A leucine on the face of a long helix lay at the heart of this site, with side chains from both helices of the binder gathered around it. It belongs to the target, a DNA-binding MarR family transcriptional regulator from Actinomycetes, and the binder was a 72-residue minibinder. All the structures and binding effects described here were predicted by computation, and none was measured.

Target sequence: MDGADELRWLDEDEQAAWTTLVSVLLTLPGALDAQLQADAGMTLYEYLVLSGLTYAPEGTMRLSDLALVTNGSQSRLSQVATKLERRGWLVRQRDPDDGRSTLAVLTPAGRAKVDQTSPGHVETVRRLIFDPLTAAQVRQMREINRRIRTAVDPNGSVMFRAHGV

Starting binder sequence: SQLEKYTELELSAVKLAEGNYKHHFKKAKDAGASEEKLGKILRDFQENMRILVDAYEKMPPAVLASEAAEAQ

That leucine, L26, continued a hydrophobic stripe formed by the target's W18, V22 and L25. On one side, the binder's N20, H23 and H24 met the target loop carrying W9 and L10. On the other, the end of the binder's second helix reached a more polar patch that included target residues D33, T43, R76 and K83. Each step made one substitution in the best design so far, called the reference, and was judged against it.

## Step 1: E10Y

E10Y, in the binder's first helix, was predicted to be advantageous. The glutamate had rested against the target's L26, and the tyrosine kept the same partner. An aromatic ring is a more natural neighbor for leucine than a carboxylate, which is costly to shield from water, and this may explain the gain. Binder M59 lost its own contact with L26, but the Y10 design still became the reference.

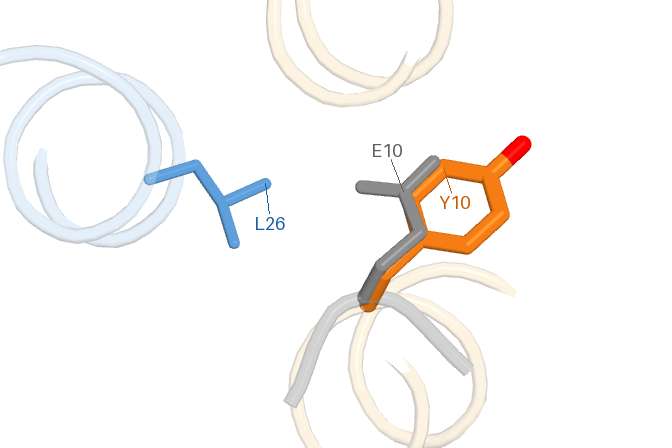
E10Y beside target L26, with the old side chain in gray, the new one in orange and the target in blue. The close-ups each come from a single predicted structure, whose polar contacts are dashed; the text goes by what most predictions agree on, which may be fewer bonds.

## Step 2: P60V

With P60V, in the second helix, predicted affinity increased greatly. Neither proline nor valine made a lasting contact with the target, so the effect was presumably indirect. Proline lacks the amide hydrogen needed for a helical hydrogen bond, and with P61 immediately after it, this stretch may have been strained. Replacing one of the pair could have let the helix sit better. Consistent with that idea, neighboring M59 returned to the target's L26, although binder Q2 lost its hydrogen bond to target R76. V60 joined Y10 in the reference.

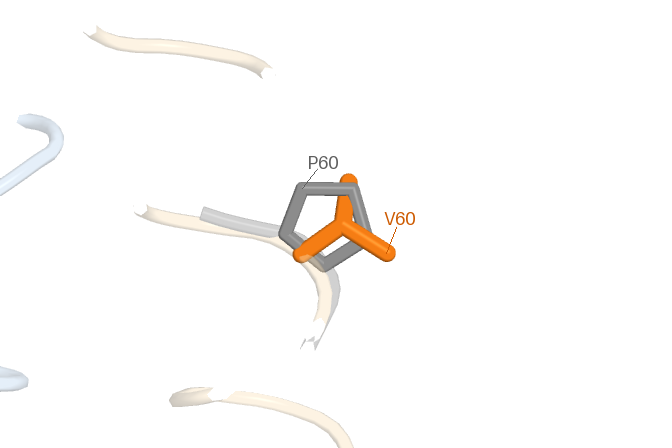
P60V, with no target residue near enough to be drawn.

## Step 3: A71R

A71R, at the binder's penultimate residue, was predicted to be tolerated, with no real gain. Alanine had only grazed the target's Q79, whereas arginine lay against it, and binder E70 picked up a contact with target Y45. A flexible side chain at the end of a helix may lose about as much in freedom as it earns by touching a polar surface. The reference kept A71.

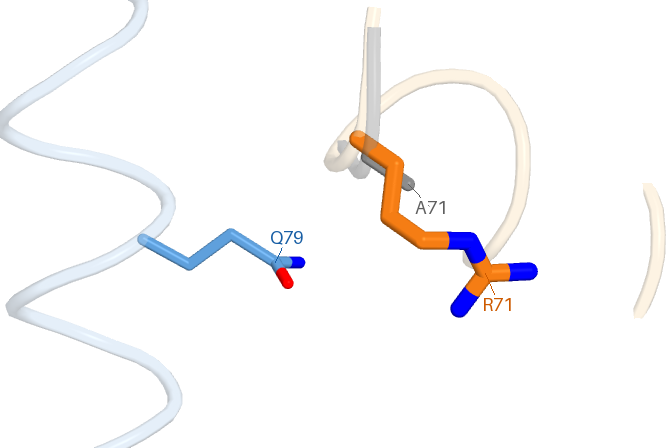
A71R next to target Q79.

## Step 4: Y10W

Enlarging the binder's ring with Y10W left predicted affinity essentially unchanged. Tryptophan leaned on the target's L26 just as tyrosine had, and found no further partner. Tyrosine apparently already covered the useful part of that leucine, and it was retained.

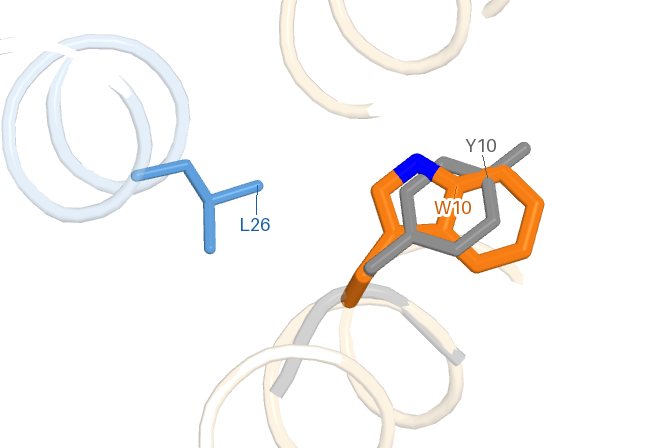
Y10W against target L26.

## Step 5: Q2E

Q2E, near the start of the first helix, was computed to be neutral. In the reference, the glutamine lay alongside the target's R76 without a hydrogen bond, and glutamate turned that contact into a salt bridge. The pairing looked attractive, but a charge at a helix end is probably well hydrated, and R76 already had an acidic partner in binder E70. The substitution was not adopted.

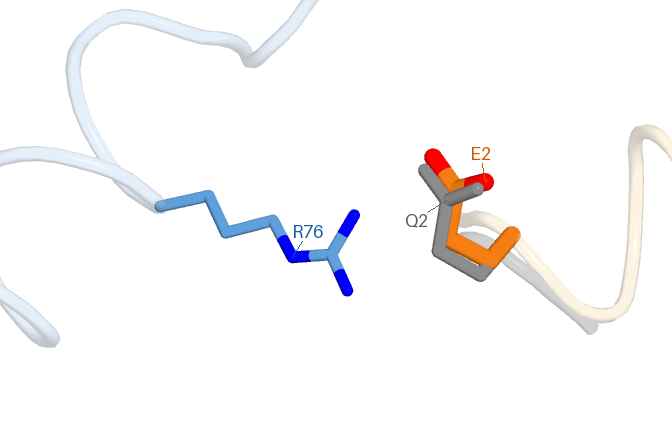
Q2E and target R76.

## Step 6: E70H

E70H, near the end of the second helix, was predicted to be severely damaging. The glutamate had accepted a hydrogen bond from the target's T43, nestled against T43 and V80, and formed a salt bridge with R76. Histidine kept only the packing against T43, and binder Q72 also lost its backbone hydrogen bond to target R86. A mostly neutral ring could not replace the carboxylate's charge, and the binder's tail seems to have loosened as a result. E70 stayed.

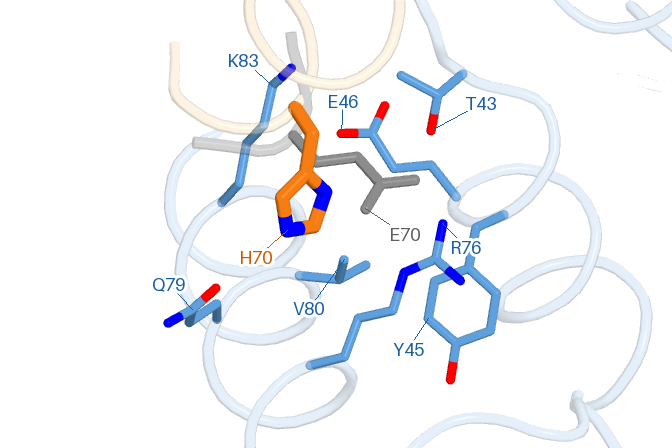
E70H among target residues including T43, R76 and V80.

## Step 7: E70K

Reversing the charge with E70K was computed to be highly unfavorable. Lysine gave up the glutamate's contacts with the target's T43 and V80, and placed a positive charge near R76, where there had been a salt bridge. About a turn back along the helix, binder S66 lost its hydrogen bond to target D33. Repulsion probably added to the cost, although histidine had shown that a permanent positive charge was not needed for a large loss. The lysine was discarded.

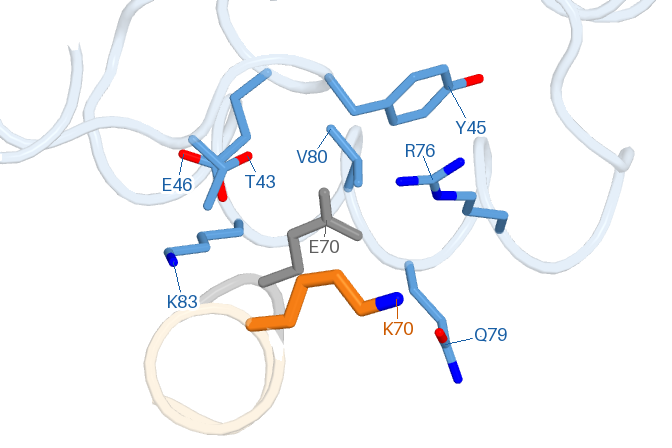
E70K with the surrounding target residues, including T43, R76, V80 and K83.

## Step 8: D44P

D44P, in the binder's second helix, was predicted to be tolerated. The aspartate had sat close to the like charge of the target's E12, and proline replaced that repulsion with a simple contact. However, the salt bridge from binder K40 to E12 disappeared, as did the hydrogen bond from binder N48 to target T19. Both binder residues lie one turn from the substitution, so proline may have distorted the helix enough to cancel any relief. The reference was unchanged.

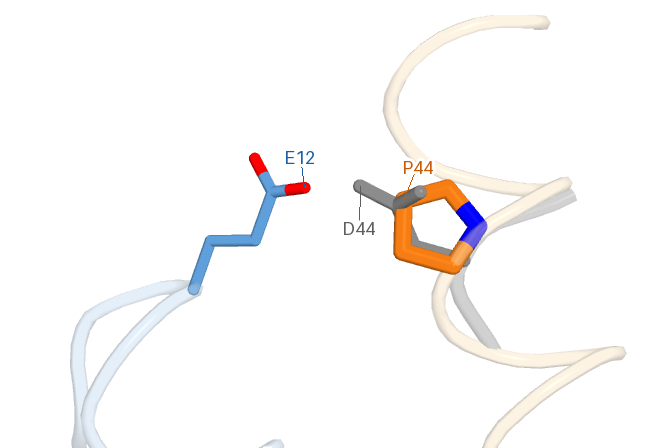
D44P facing target E12.

## Step 9: A71T

Predicted affinity hardly moved with A71T. Like the binder's original alanine, threonine merely brushed the target's Q79. With alanine, arginine and threonine all faring alike, this position appeared to contribute little through its side chain, and alanine remained.

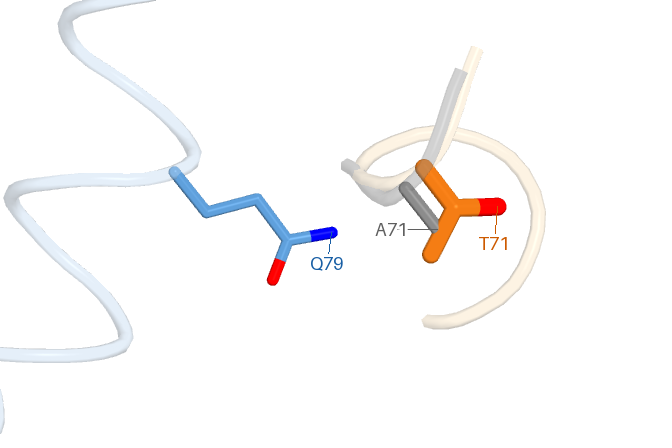
A71T near target Q79.

## Step 10: A55G

Removing a methyl group from the second helix with A55G was computed to make little difference. Alanine had fitted against the target's S23 and L26, while glycine made only glancing contact with L26 and T27. Binder K58 meanwhile settled against T27, which may have offset the lost packing and glycine's weaker preference for a helix. A55 was kept.

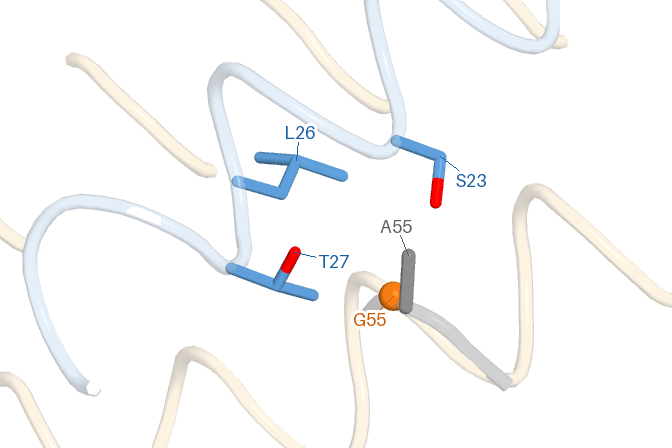
A55G opposite target S23, L26 and T27.

## Step 11: E70V

Predicted affinity decreased sharply with E70V. Valine touched the target's T43 and Q79, but the hydrogen bond to T43, the contact with V80 and the salt bridge to R76 were gone. Binder Q2 also came away from R76. A short hydrocarbon side chain has nothing to offer a hydroxyl or a guanidinium group, which suggested that filling space here was no replacement for polar bonding. The reference retained its glutamate.

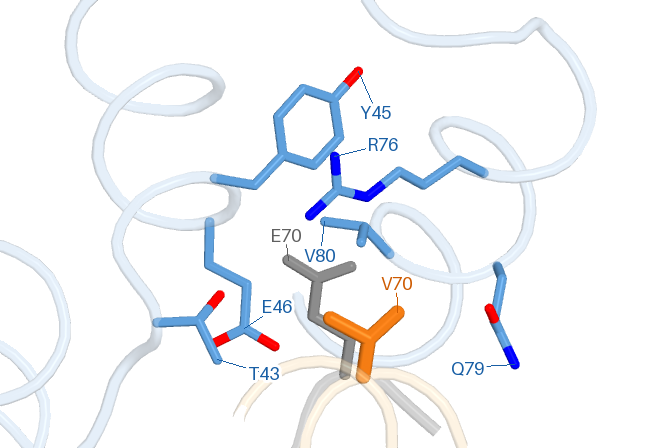
E70V amid target T43, R76, Q79 and V80.

## Step 12: L16M

L16M, in the first helix, was predicted to be tolerated without being an improvement. Methionine occupied the leucine's place against the target's L10 and W18. The two side chains are hydrophobic and similar in volume, and this patch seemed indifferent to whether the chain was branched. The binder kept L16.

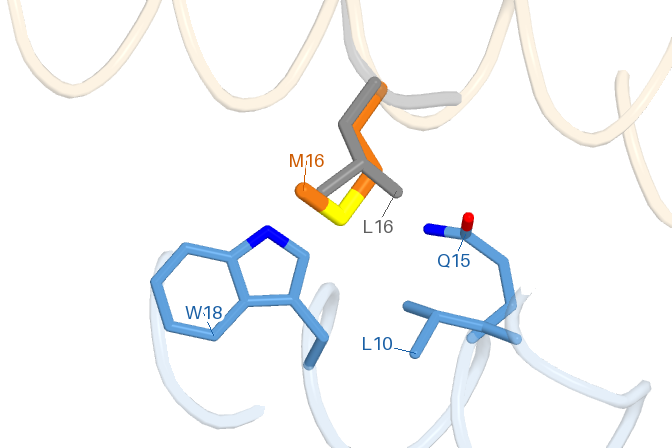
L16M beside target L10, Q15 and W18.

## Step 13: E70Q

The conservative substitution E70Q was computed to be clearly unfavorable, though less so than histidine, lysine or valine. Glutamine preserved the contact with the target's V80, but lost both the interactions with T43 and the salt bridge to R76. Because it has nearly the shape of glutamate without the charge, it was the most informative comparison at this position. Shape probably accounted for the milder penalty, while the full set of interactions seemed to need the carboxylate. E70 again stayed.

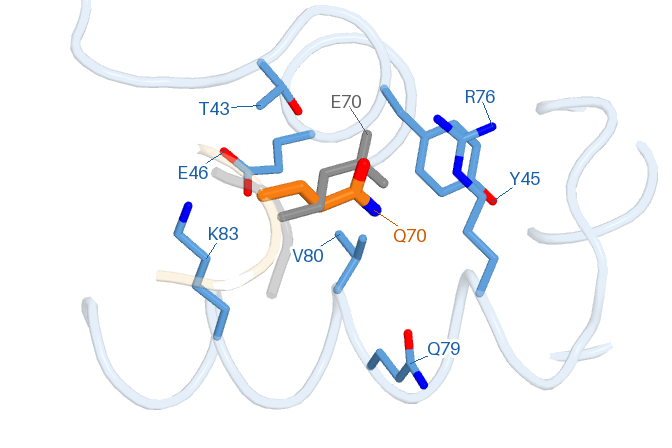
E70Q within the target patch containing T43, R76 and V80.

## Step 14: L9F

For L9F, in the binder's first helix, predicted affinity was about level with the reference. Leucine had contacted the target's W18 and L25, and phenylalanine spread further to include V22 and L26. Those added partners were already covered by other binder residues, including A13, L52 and Y10, so the ring may have buried little new surface. It was not carried forward.

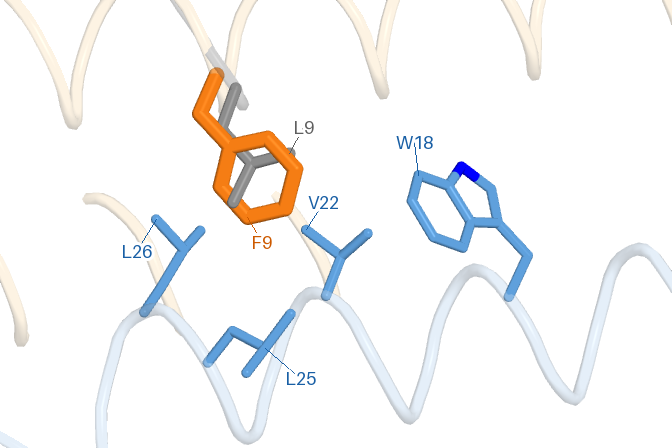
L9F over target W18, V22, L25 and L26.

## Step 15: Q2R

Q2R was predicted to have no appreciable effect. The binder's new arginine lay against the target's R76, as glutamine had, despite bringing like charges together. Negative, neutral and positive side chains had now all performed similarly here, as one would expect of an exposed position screened by water. The contrast with position 70 was instructive, since both faced the same target arginine. Q2 was retained.

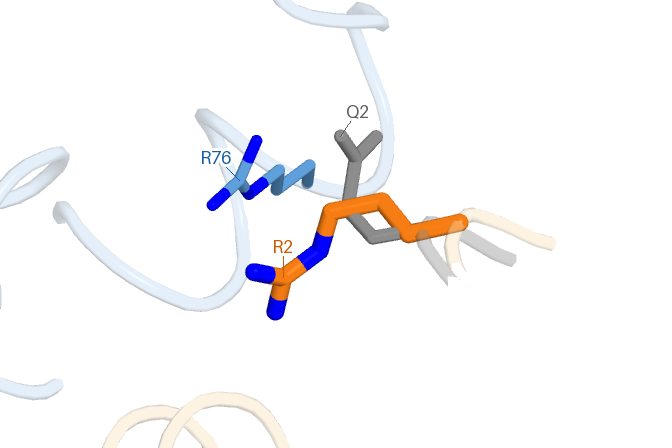
Q2R alongside target R76.

## Step 16: Y56L

Y56L, in the second helix, was computed to be neither favorable nor unfavorable. Tyrosine had only skimmed the target's L26, and leucine had no persistent partner on the target. Elsewhere, binder L9 reached L26 and binder K58 reached target T27. The ring seemed peripheral enough for small adjustments to absorb its loss, and the reference stood.

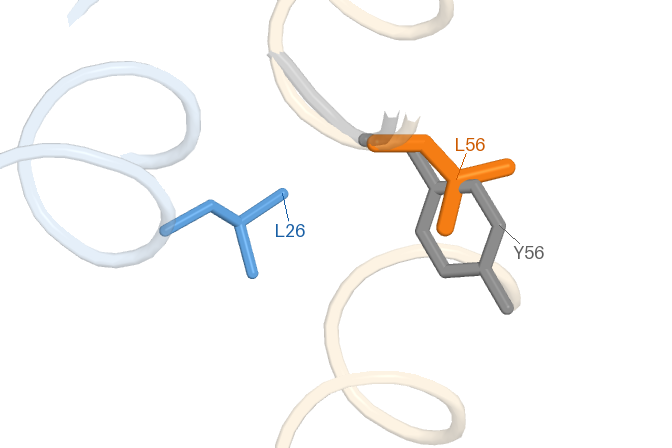
Y56L near target L26.

## Step 17: A69R

Predicted affinity held steady with A69R, near the end of the second helix. The backbone hydrogen bond to the target's K83 survived, and arginine added a salt bridge to D33 and a contact with Q37. These additions did not explain the flat result, though the cost of ordering and dehydrating a long, charged side chain could have balanced them. A69 remained in place.

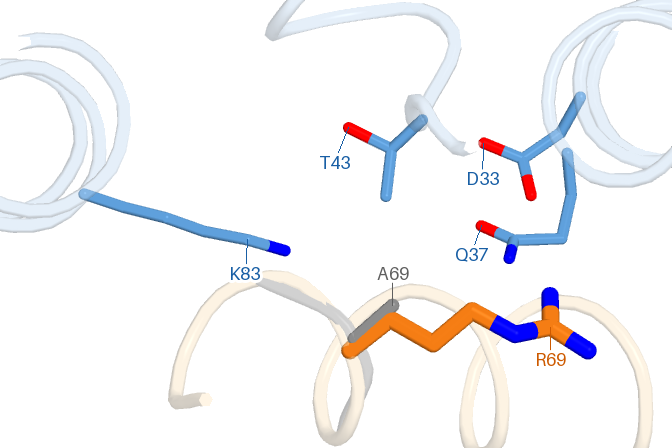
A69R with target D33, Q37, T43 and K83.

## Step 18: V63A

V63A, also in the second helix, was predicted to be tolerated but no better. Neither side chain engaged the target consistently. Binder Y6 gained a contact with target P29, and binder E70 gained one with Y45, without evident benefit. Alanine favors helices more than valine does, but that apparently mattered little here, and V63 was kept.

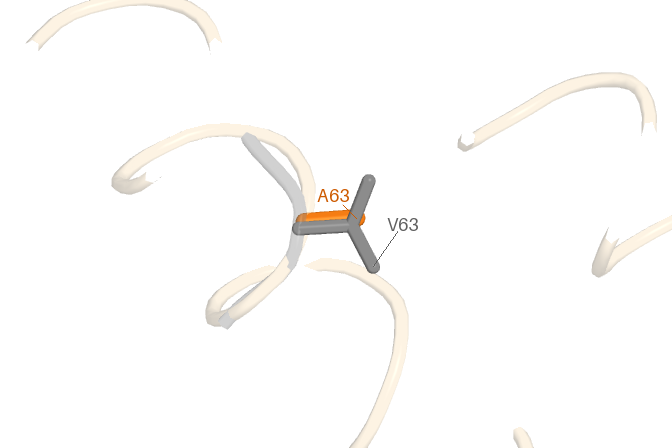
V63A, with no target residue close enough to show.

## The final design

The best design overall was the reference established in step 2, carrying E10Y and P60V. Its predicted binding was far better than that of the starting design, and its interface was modelled with confidence.

Final binder sequence: SQLEKYTELYLSAVKLAEGNYKHHFKKAKDAGASEEKLGKILRDFQENMRILVDAYEKMVPAVLASEAAEAQ

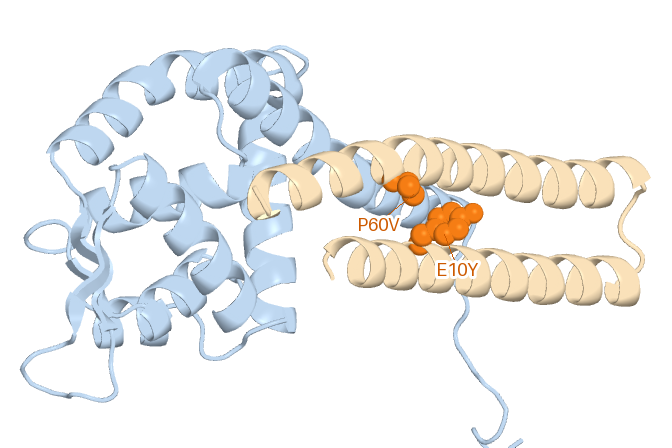
The whole final complex, with the target in pale blue, the binder in pale orange and the side chains that differ from the start as orange spheres.

## What the target wants

The predictions favored hydrophobic cover along the target's W18, V22, L25 and L26, supplied by binder Y6, L9, Y10, A13, L16, L52, A55 and M59. At position 10, tyrosine was preferred to glutamate, and tryptophan did about as well. Leucine was sufficient at positions 9 and 16. The binder's N20, H23 and H24 held the target loop at W9 and L10, while N48 and S66 made hydrogen bonds to target T19 and D33. These residues were never substituted, so their importance remained untested.

The clearest computed preference was for glutamate at binder position 70, linking the target's T43 and R76 while resting on V80. Every replacement tried there was unfavorable, even glutamine. The predictions also strongly favored valine over proline at position 60, probably for the sake of the helix. They gave little reward for added salt bridges or contacts at positions 2, 69 and 71. Above all, they argued against a carboxylate at position 10, a proline at position 60 and the loss of the negative charge at position 70.